# Side-chain changes in an antibody Fv modelled against a Pseudomonas OmpA family protein

Target, a Pseudomonas OmpA family protein (possibly a single domain): MKFDFDKSNVKSQYMPDINNVADFMKQYPSTTTTVAGYTDSVGTDAYNLKLSQRRADAVRAALVNQGVASNRVDAVGHGKANPVATNATAEGRALNRRVEATVQAEAK

Starting antibody Fv: VH: QVQLKESGPGLVAPSQSLSITCTVSGFSLTSSQVSWIRQPPGKGLEWLGVIWKLGQTIYNSAFLSRLSISKDNSKSQVFLKMNSLQTDDTAIYYCVRDLSSGRDVWGAGTTVTVSS VL: DVLMTQTPLSLPVSLGDQASISCRSSQSLVDSDGNTYLEWYLQKPGQSPQLLIYKVSNRYSGVPDRFSGSGSGTDFTLKINRVEAEDLGLYYCFQDSHDYSTFGGGTKLEIK

Predicted complex (target, then binder):
Amino acid sequence: MKFDFDKSNVKSQYMPDINNVADFMKQYPSTTTTVAGYTDSVGTDAYNLKLSQRRADAVRAALVNQGVASNRVDAVGHGKANPVATNATAEGRALNRRVEATVQAEAK
Amino acid sequence: QVQLKESGPGLVAPSQSLSITCTVSGFSLTSSQVSWIRQPPGKGLEWLGVIWKLGQTIYNSAFLSRLSISKDNSKSQVFLKMNSLQTDDTAIYYCVRDLSSGRDVWGAGTTVTVSS
Amino acid sequence: DVLMTQTPLSLPVSLGDQASISCRSSQSLVDSDGNTYLEWYLQKPGQSPQLLIYKVSNRYSGVPDRFSGSGSGTDFTLKINRVEAEDLGLYYCFQDSHDYSTFGGGTKLEIK
């Protein structure tokens, strides 16, 4: 699991390691994060909006449970927007079913 | 702390449009969805729709053709517009904060009467 | 659309009784993430509804522990262990597991 060096964004492939994100934010108390949820293209827009928001909310809840202050974590569902891989294959759809965190160095 | 307040026209003639403004305080419209729910006199609760943090909307299928929800994040306002009102649209209209823990904070509601 | 059927429509009780309200959905409320988004609301006379229970069995903050929710799939129950005067009013179940969210028809909890 890695963060991009010198970047506020966390790549989508690091989202399963919620503990490492939480540890980083506890070590750097001025940081905030936006947790973005995404789906693949299967299903209705309404279905995917709810699912993506619920994925993002689950990650936020896990970060807060690990000791990150709740006002430092925002969670936003994007539905099927912003695919990172083709939706034409099962492998591509699995990559699109993701949560991304953007960690910001300045506090709000 | 967290509050939602509906402001509507009170009395509206049939066939006209309804506009209700929900003003929120104590939270940001970029951090929460807002739902609209109504209750006709002596009847149950009816879900109308929801606006997401990024502005996407979902409407109850029965209202799709005449319902519009929008918001202005900088003014902390959510707007409900409903066209072609009929007398059975008479109800209390609520705006409601919508979180993963449910619809946890409700406005006091605004009564809309549709009558000639 | 998912039909939510509550029974009974009216539930007369004496204070201190246990009360039980049923909610049945026309489709499973288990969402693709494995959660069940079934909620319970109380509307006291002259007031806006208030959240009691979310995700079947979780009490919202400040809700007394005499309220409990249970169930799975399509069948759900709200129980009130010892009814108090402040518990009287209209109870609604609500589902948020499908594209369009729906309320049950309501159950009036009232004094015998």
């Amino acid at each position: 699991m890695k963060f991009d060096f010198d970047k506020s964004n966390v790549k989508s492939q690091y989202m399963p390691d919620i503990n490492n994100v939480a540890d980083f934010m506890k070590q750097y108390p001025s940081t905030t994060t936006t947790v973005a949820g995404y789906t693949d293209s299967v299903g209705t827009d309404a279905y995917n909006l709810k699912l993506s928001q619920r994925r993002a909310d689950a990650v936020r809840a896990a970060l807060v449970n690990q000791g990150v202050a709740s006002n430092r974590v925002d969670a936003v569902g994007h539905g099927k927007a912003n695919p990172v891989a083709t939706n034409a294959t099962a492998e591509g759809r699995a990559l699109n079913r993701r949560v991304e965190a953007t960690v910001q160095a300045e506090a709000k | 702390q967290v509050q939602l307040k509906e402001s509507g026209p009170g009395l509206v003639a049939p066939s006209q449009s309804l506009s209700i403004t929900c003003t929120v305080s104590g939270f940001s419209l970029t951090s929460s969805q807002v739902s609209w729910i109504r209750q006709p006199p002596g009847k149950g609760l009816e879900w109308l729709g929801v606006i997401w943090k990024l502005g996407q909307t979902i409407y109850n299928s029965a209202f799709l053709s005449r319902l519009s929800i929008s918001k202005d994040n900088s003014k902390s306002q959510v707007f409900l517009k409903m066209n072609s009102l009929q007398t059975d649209d008479t109800a209390i209209y609520y705006c409601v904060r919508d979180l993963s823990s449910g619809r946890d904070v409700w406005g006091a509601g605004t009564t809309v009467t549709v009558s000639s | 659309d998912v039909l939510m059927t509550q029974t009974p429509l009216s539930l007369p009780v004496s204070l201190g009784d246990q009360a039980s309200i049923s909610c049945r959905s026309s489709q499973s409320l288990v969402d693709s993430d494995g959660n069940t988004y079934l909620e319970w609301y109380l509307q006291k006379p002259g007031q806006s509804p208030q959240l009691l229970i979310y995700k079947v069995s979780n009490r919202y903050s400040g809700v007394p522990d005499r309220f409990s929710g249970s169930g799975s799939g399509t069948d759900f129950t709200l129980k009130i262990n010892r009814v108090e005067a402040e518990d009287l009013g209209l109870y609604y179940c609500f589902q948020d597991s499908h594209d369009y969210s729906t309320f049950g028809g309501g159950t009036k909890l009232e004094i015998k």

Heavy- and light-chain residues carry the prefixes H: and L:, and target residues have none. Numbering is sequential along each chain. The starting Fv lay across a target helix bearing Ala46, Tyr47, Leu49, Lys50, Gln53 and Arg54. It also reached strand residues Ala75 and Val76 and loop residues Thr44 and His78.

All structures and effects described here are predictions, with no input from binding experiments. Each mutant was made from, and compared with, the best design up to that point, called the working design.

## H:Lys53→Arg

Predicted binding was stronger with H:Lys53→Arg in CDR-H2. The lysine had hydrogen-bonded to the Ala75 backbone and rested against Val76. Arginine gave up Val76 but kept that bond, formed a salt bridge with Asp57, and packed against and hydrogen-bonded to Gln53. H:Ser100 also gained a hydrogen bond to Asp57. The broad guanidinium group probably suited a spot where helix and strand both offered acceptors. This mutant became the working design.

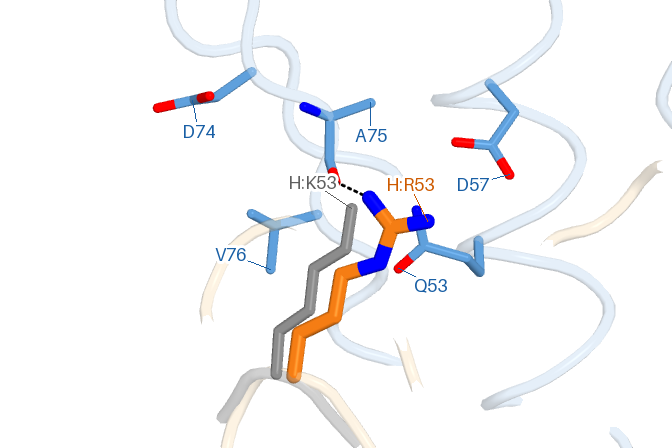
H:Lys53→Arg beside Gln53, Asp57 and Ala75, with the old side chain gray, the new one orange and target residues blue. In every panel, a dashed line is a polar contact in that particular model; the description keeps to bonds found in a majority of the models.

## L:Asn35→Ile

L:Asn35→Ile in CDR-L1 lowered predicted affinity. Asparagine had only grazed Ser8 and Asn9, and isoleucine made no lasting target contact, although H:Arg53 gained a salt bridge to Asp74. A branched hydrocarbon may have been a poor neighbour for these polar residues. Asparagine was retained.

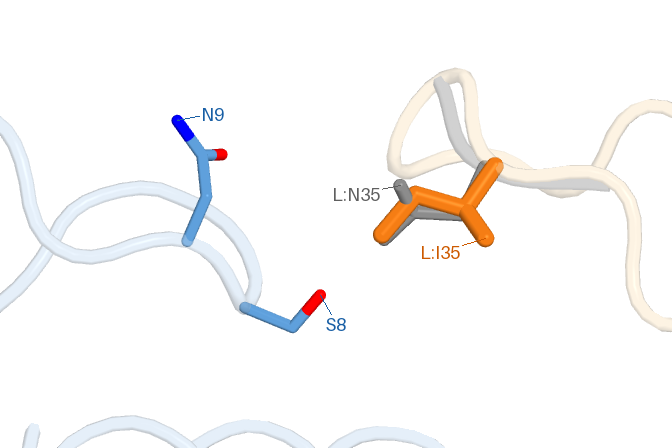
L:Asn35→Ile with Ser8 and Asn9.

## H:Arg53→Tyr

With H:Arg53→Tyr, predicted binding was much weaker. The complex could not be modelled reliably, leaving tyrosine's contacts unknown. Arginine had linked Gln53, Asp57 and the Ala75 backbone, and both it and lysine offered a flexible, positive side chain that a rigid, neutral ring presumably could not replace. Arginine stayed.

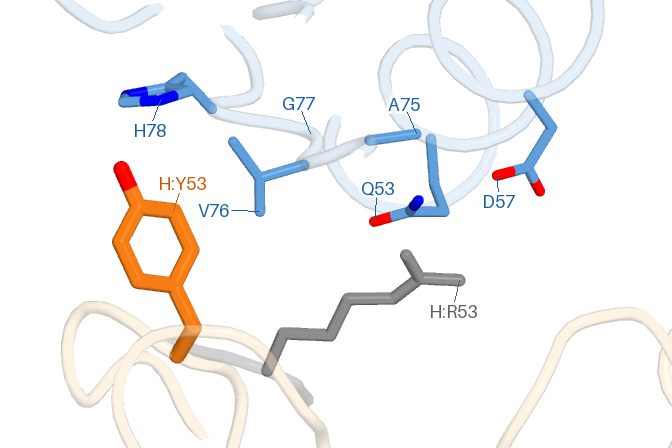
H:Arg53→Tyr with Gln53, Asp57 and Ala75.

## L:Asp99→Tyr

Predicted affinity fell sharply with L:Asp99→Tyr in CDR-L3, and the change was discarded. Aspartate had hydrogen-bonded to Thr44, fitted against Thr44 and Ala46, and bonded to Lys50 through its backbone. The mutant's placement was uncertain, but a ring may have been too bulky for this spot near the start of the helix.

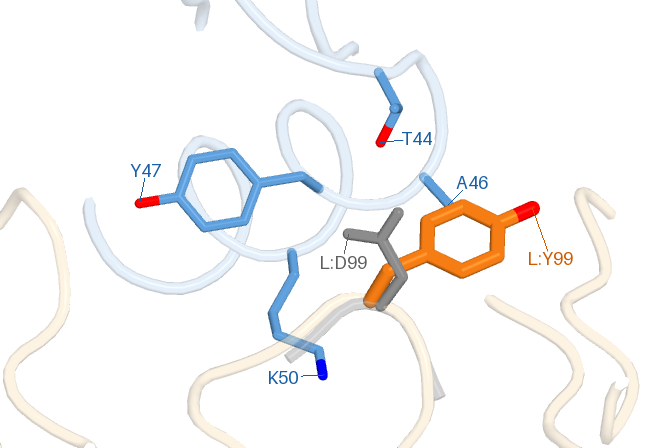
L:Asp99→Tyr with Thr44, Ala46 and Lys50.

## H:Gln56→Met

The CDR-H2 change H:Gln56→Met gave far weaker predicted binding and was dropped. Glutamine had simply lain against Leu49, a nonpolar partner that might seem to suit methionine. No dependable arrangement emerged for the mutant, and the old contact did not explain the loss.

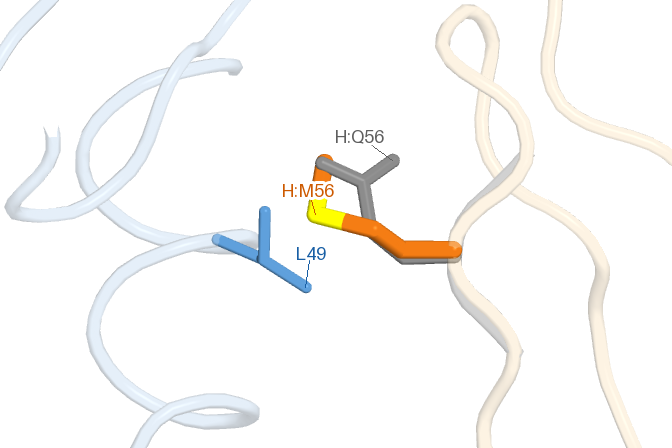
H:Gln56→Met next to Leu49.

## H:Gln33→His

For H:Gln33→His in CDR-H1, predicted affinity was much lower. Glutamine had hydrogen-bonded to Gln53 in the starting complex but only brushed it in the working design. The mutant could not be positioned with confidence. So light a contact hardly accounted for the result, though the stiffer imidazole may have fitted poorly. Glutamine was kept.

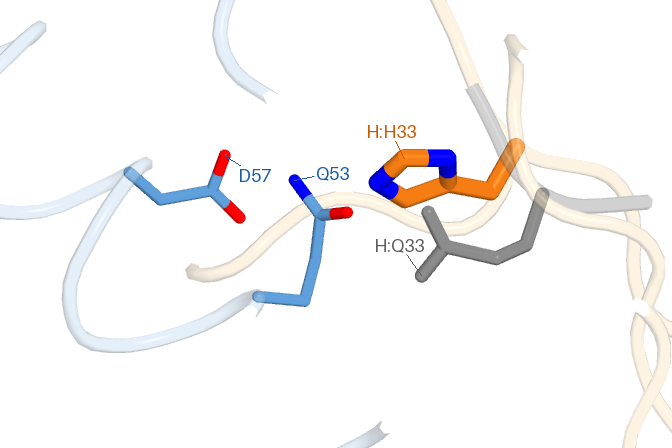
H:Gln33→His with Gln53 and Asp57.

## L:Asp99→Trp

L:Asp99→Trp greatly weakened predicted binding and was not adopted. As with tyrosine, no trustworthy complex was obtained. Both aromatics removed the small carboxylate that had bonded to Thr44 beside Ala46, so added bulk, lost charge or both could have been responsible.

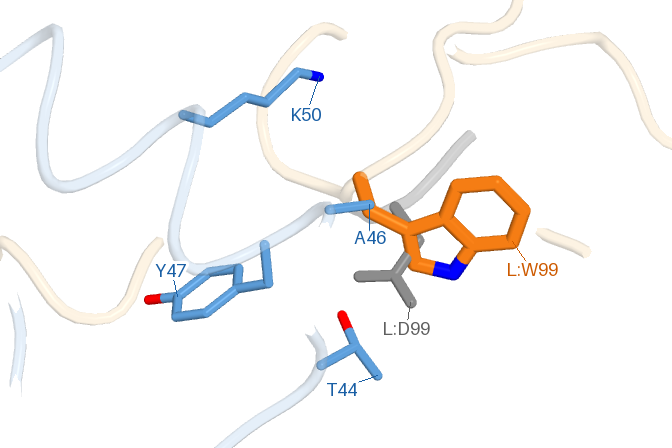
L:Asp99→Trp with Thr44, Ala46 and Lys50.

## L:Ser32→Trp

Predicted affinity was essentially unchanged by L:Ser32→Trp in CDR-L1. Serine had hydrogen-bonded to Tyr47, whereas tryptophan packed against that residue and bonded to it through the backbone. There was evidently room for a large ring, but the new contacts seemed only to offset the old. The working design kept serine.

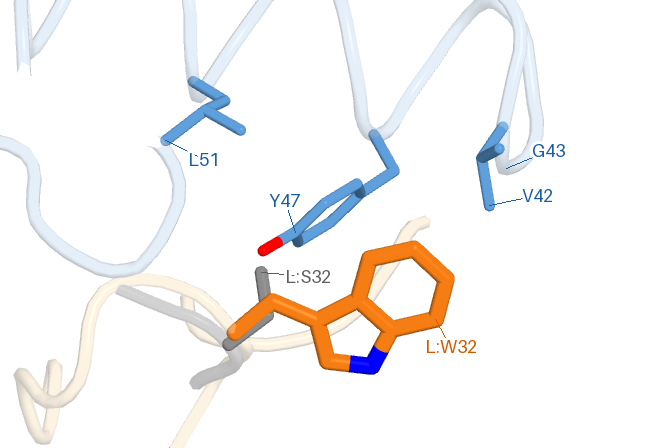
L:Ser32→Trp with Tyr47 and Leu51.

## H:Gln56→Leu

H:Gln56→Leu left predicted binding far weaker, and glutamine again remained. Leucine, like methionine, yielded no reliable model of the complex. Although glutamine's contact was with Leu49, the paired results suggested that its polar amide mattered, perhaps to the shape or solvation of CDR-H2.

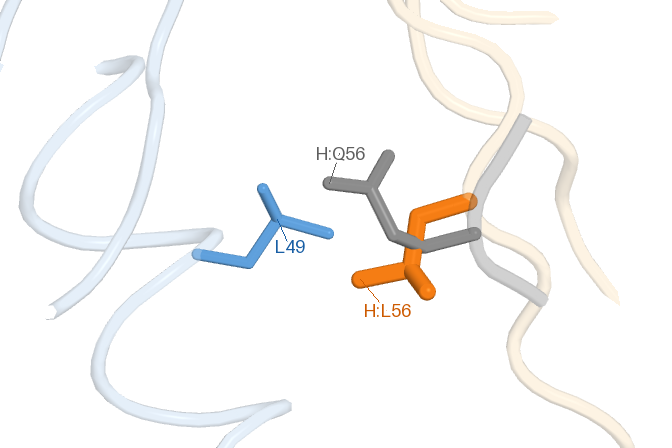
H:Gln56→Leu next to Leu49.

## L:Asp96→Arg

A large drop in predicted affinity followed L:Asp96→Arg in CDR-L3. Aspartate had formed salt bridges with Lys50 and Arg54, and its backbone had hydrogen-bonded to Arg54. The mutant's binding mode was unresolved, but reversing the charge would be expected to turn attraction into repulsion. The change was set aside.

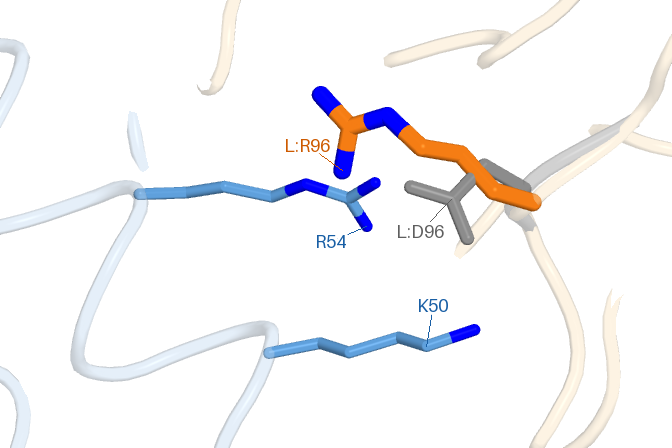
L:Asp96→Arg with Lys50 and Arg54, the mutant laid onto the earlier design's pose.

## L:Gly34→Asp

L:Gly34→Asp in CDR-L1 made no appreciable difference to predicted binding. Glycine had scarcely reached Lys7, while aspartate formed a salt bridge with it. L:Ser32 also settled against Asp6, and L:Asp33 bonded to Asp6 backbone to backbone. The cost of desolvating the charges or losing glycine's flexibility may have cancelled these gains. Glycine was retained.

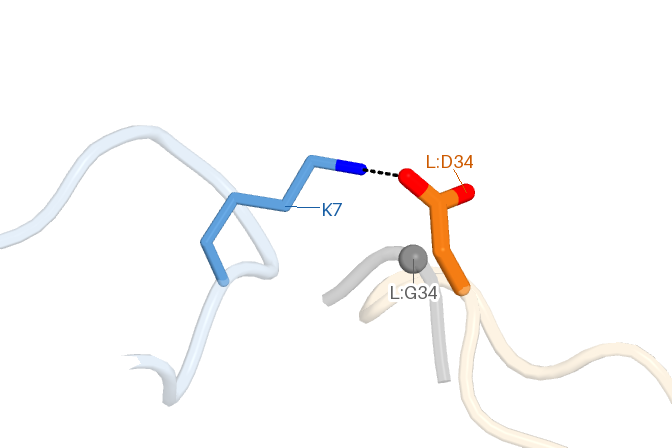
L:Gly34→Asp beside Lys7.

## L:Asp96→Leu

Predicted binding was much weaker for L:Asp96→Leu, which was not carried forward. Its contacts could not be assigned reliably. Leucine resembles aspartate in branching but cannot pair with Lys50 or Arg54, suggesting that losing the negative charge was costly even without adding a positive one.

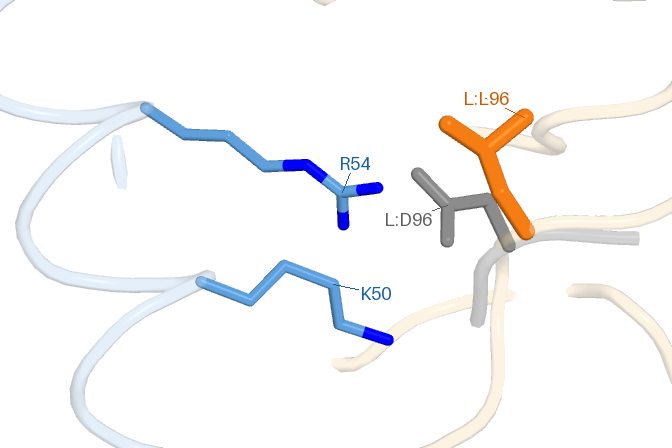
L:Asp96→Leu with Lys50 and Arg54.

## L:Asp96→Met

L:Asp96→Met gave far lower predicted affinity, also without a well-defined complex. Methionine's flexibility offered no apparent substitute for the salt bridges to Lys50 and Arg54. Every replacement had removed the carboxylate, pointing to it as the important feature. Aspartate stayed.

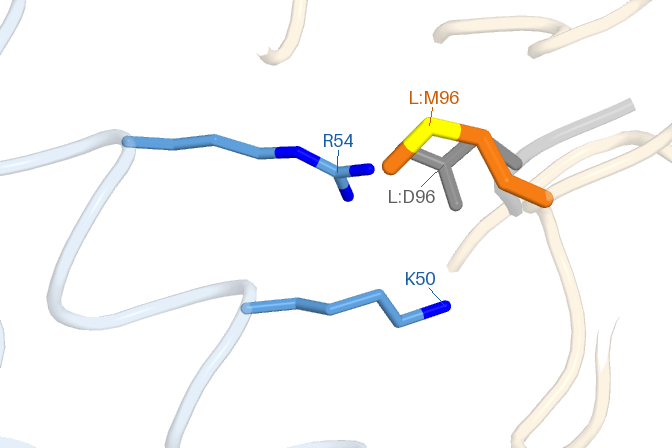
L:Asp96→Met with Lys50 and Arg54.

## L:Tyr37→Phe

Predicted affinity was higher after L:Tyr37→Phe in CDR-L1. Both rings lay against Arg54, but the surrounding contacts shifted. L:Asp31 lost its salt bridge to Arg54 and packed against Tyr47, L:Ser32 bonded to Tyr47 through its backbone instead of its side chain, and L:Asp33 gained a salt bridge to Arg55. Removing the hydroxyl may have let the loop settle more favorably, though no single contact could be credited. This mutant became the working design.

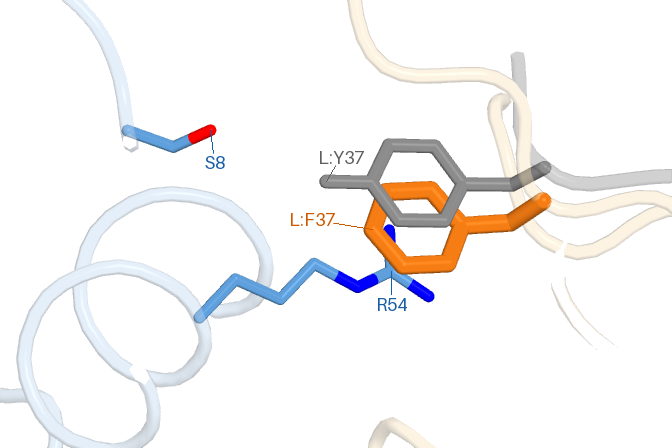
L:Tyr37→Phe with Arg54 and Ser8.

## L:Asp31→Tyr

L:Asp31→Tyr in CDR-L1 weakened predicted binding. Aspartate had rested against Tyr47, whereas tyrosine packed against Tyr47, Leu51 and Arg54 and hydrogen-bonded to the backbones of Tyr47 and Leu51. H:Arg53 gained a hydrogen bond to Gln53. However, L:Ser32 exchanged its bond to Tyr47 for contacts with Asp6, and L:Asp33 lost both Leu51 and the Arg55 salt bridge. The ring's gains apparently came at its neighbours' expense, and aspartate was kept.

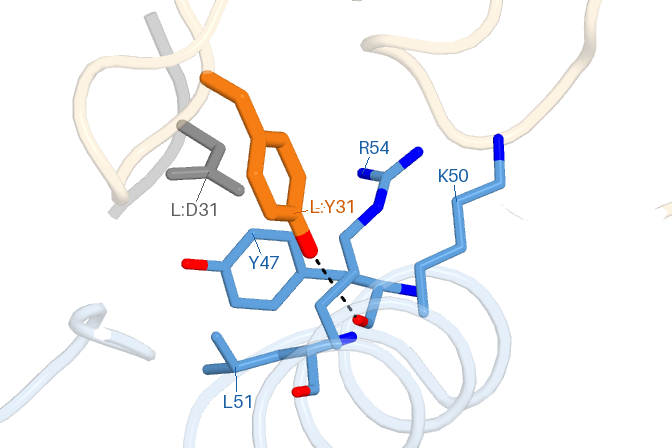
L:Asp31→Tyr with Tyr47, Leu51 and Arg54.

## H:Trp52→Phe

With H:Trp52→Phe in CDR-H2, predicted binding was stronger. Tryptophan had lain across Leu49, Lys50 and Gln53, and phenylalanine retained Leu49 and Lys50. The contacts alone did not explain the gain, but the smaller ring may have fitted the helix more easily while still covering its hydrocarbon surface. The change entered the working design.

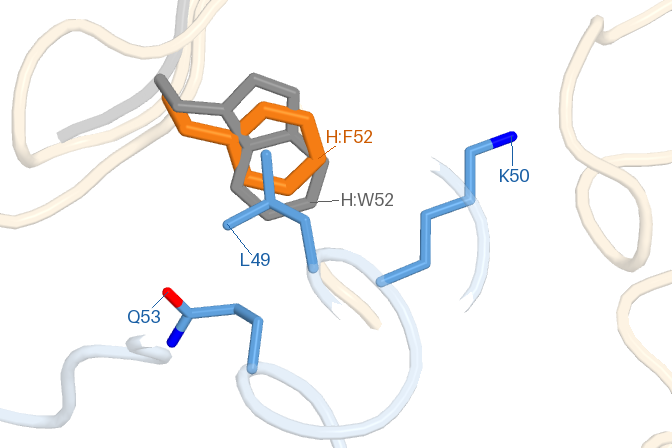
H:Trp52→Phe with Leu49, Lys50 and Gln53.

## H:Leu54→Val

Predicted affinity was lower for H:Leu54→Val in CDR-H2. Leucine had packed against Val76 and His78, whereas valine only skimmed Val76, Gly77 and His78. The shorter side chain probably lacked the reach to cover this patch, and leucine was retained.

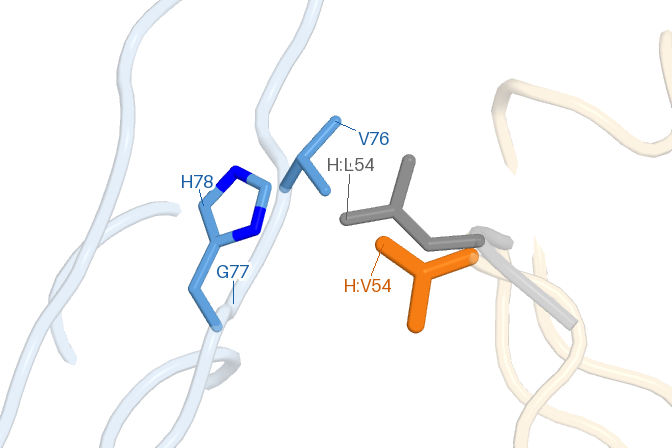
H:Leu54→Val with Val76, Gly77 and His78.

## The final design

The best design combined H:Lys53→Arg, L:Tyr37→Phe and H:Trp52→Phe. Its predicted binding was far stronger than that of the starting Fv, and its interface was modelled with confidence.

Final sequence: VH: QVQLKESGPGLVAPSQSLSITCTVSGFSLTSSQVSWIRQPPGKGLEWLGVIFRLGQTIYNSAFLSRLSISKDNSKSQVFLKMNSLQTDDTAIYYCVRDLSSGRDVWGAGTTVTVSS VL: DVLMTQTPLSLPVSLGDQASISCRSSQSLVDSDGNTFLEWYLQKPGQSPQLLIYKVSNRYSGVPDRFSGSGSGTDFTLKINRVEAEDLGLYYCFQDSHDYSTFGGGTKLEIK

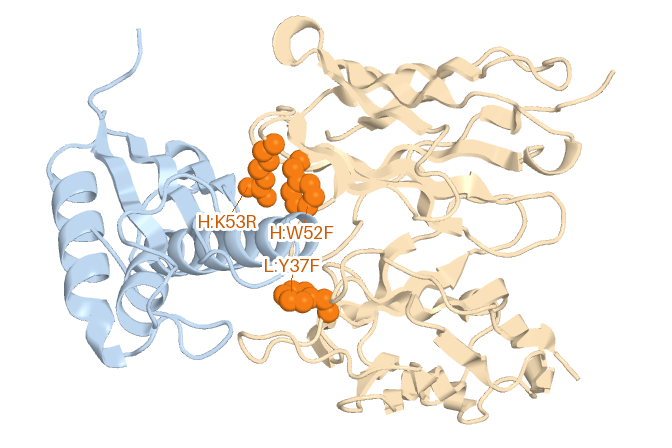
The final complex, with the target pale blue, the Fv pale orange and the changed side chains as orange spheres.

## What the predictions favored at this site

The predictions favored complementary charges along the helix. L:Asp96 paired with Lys50 and Arg54, while H:Arg53 reached Asp57 and the Ala75 backbone. The small, acidic L:Asp99 suited Thr44 and Ala46. Around these, L:His98 and L:Ser101 hydrogen-bonded to Lys50, H:Ser100 to Asp57, and L:Asn35 and L:Lys55 to Ser8, while L:Asp33 paired with Arg55.

For packing, the predictions preferred plain phenyl rings, with H:Phe52 against Leu49 and Lys50 and L:Phe37 against Arg54. Val76 and His78 called for a side chain with the reach of H:Leu54.

Changes to avoid were neutral or positive replacements for L:Asp96, aromatics in place of H:Arg53, L:Asp31 or L:Asp99, hydrophobic replacements for H:Gln56 or L:Asn35, and histidine in place of H:Gln33. Extra contacts from L:Trp32 or L:Asp34 left predicted affinity about the same. Overall, the predictions favored preserving the central charge pairs and making conservative changes around them.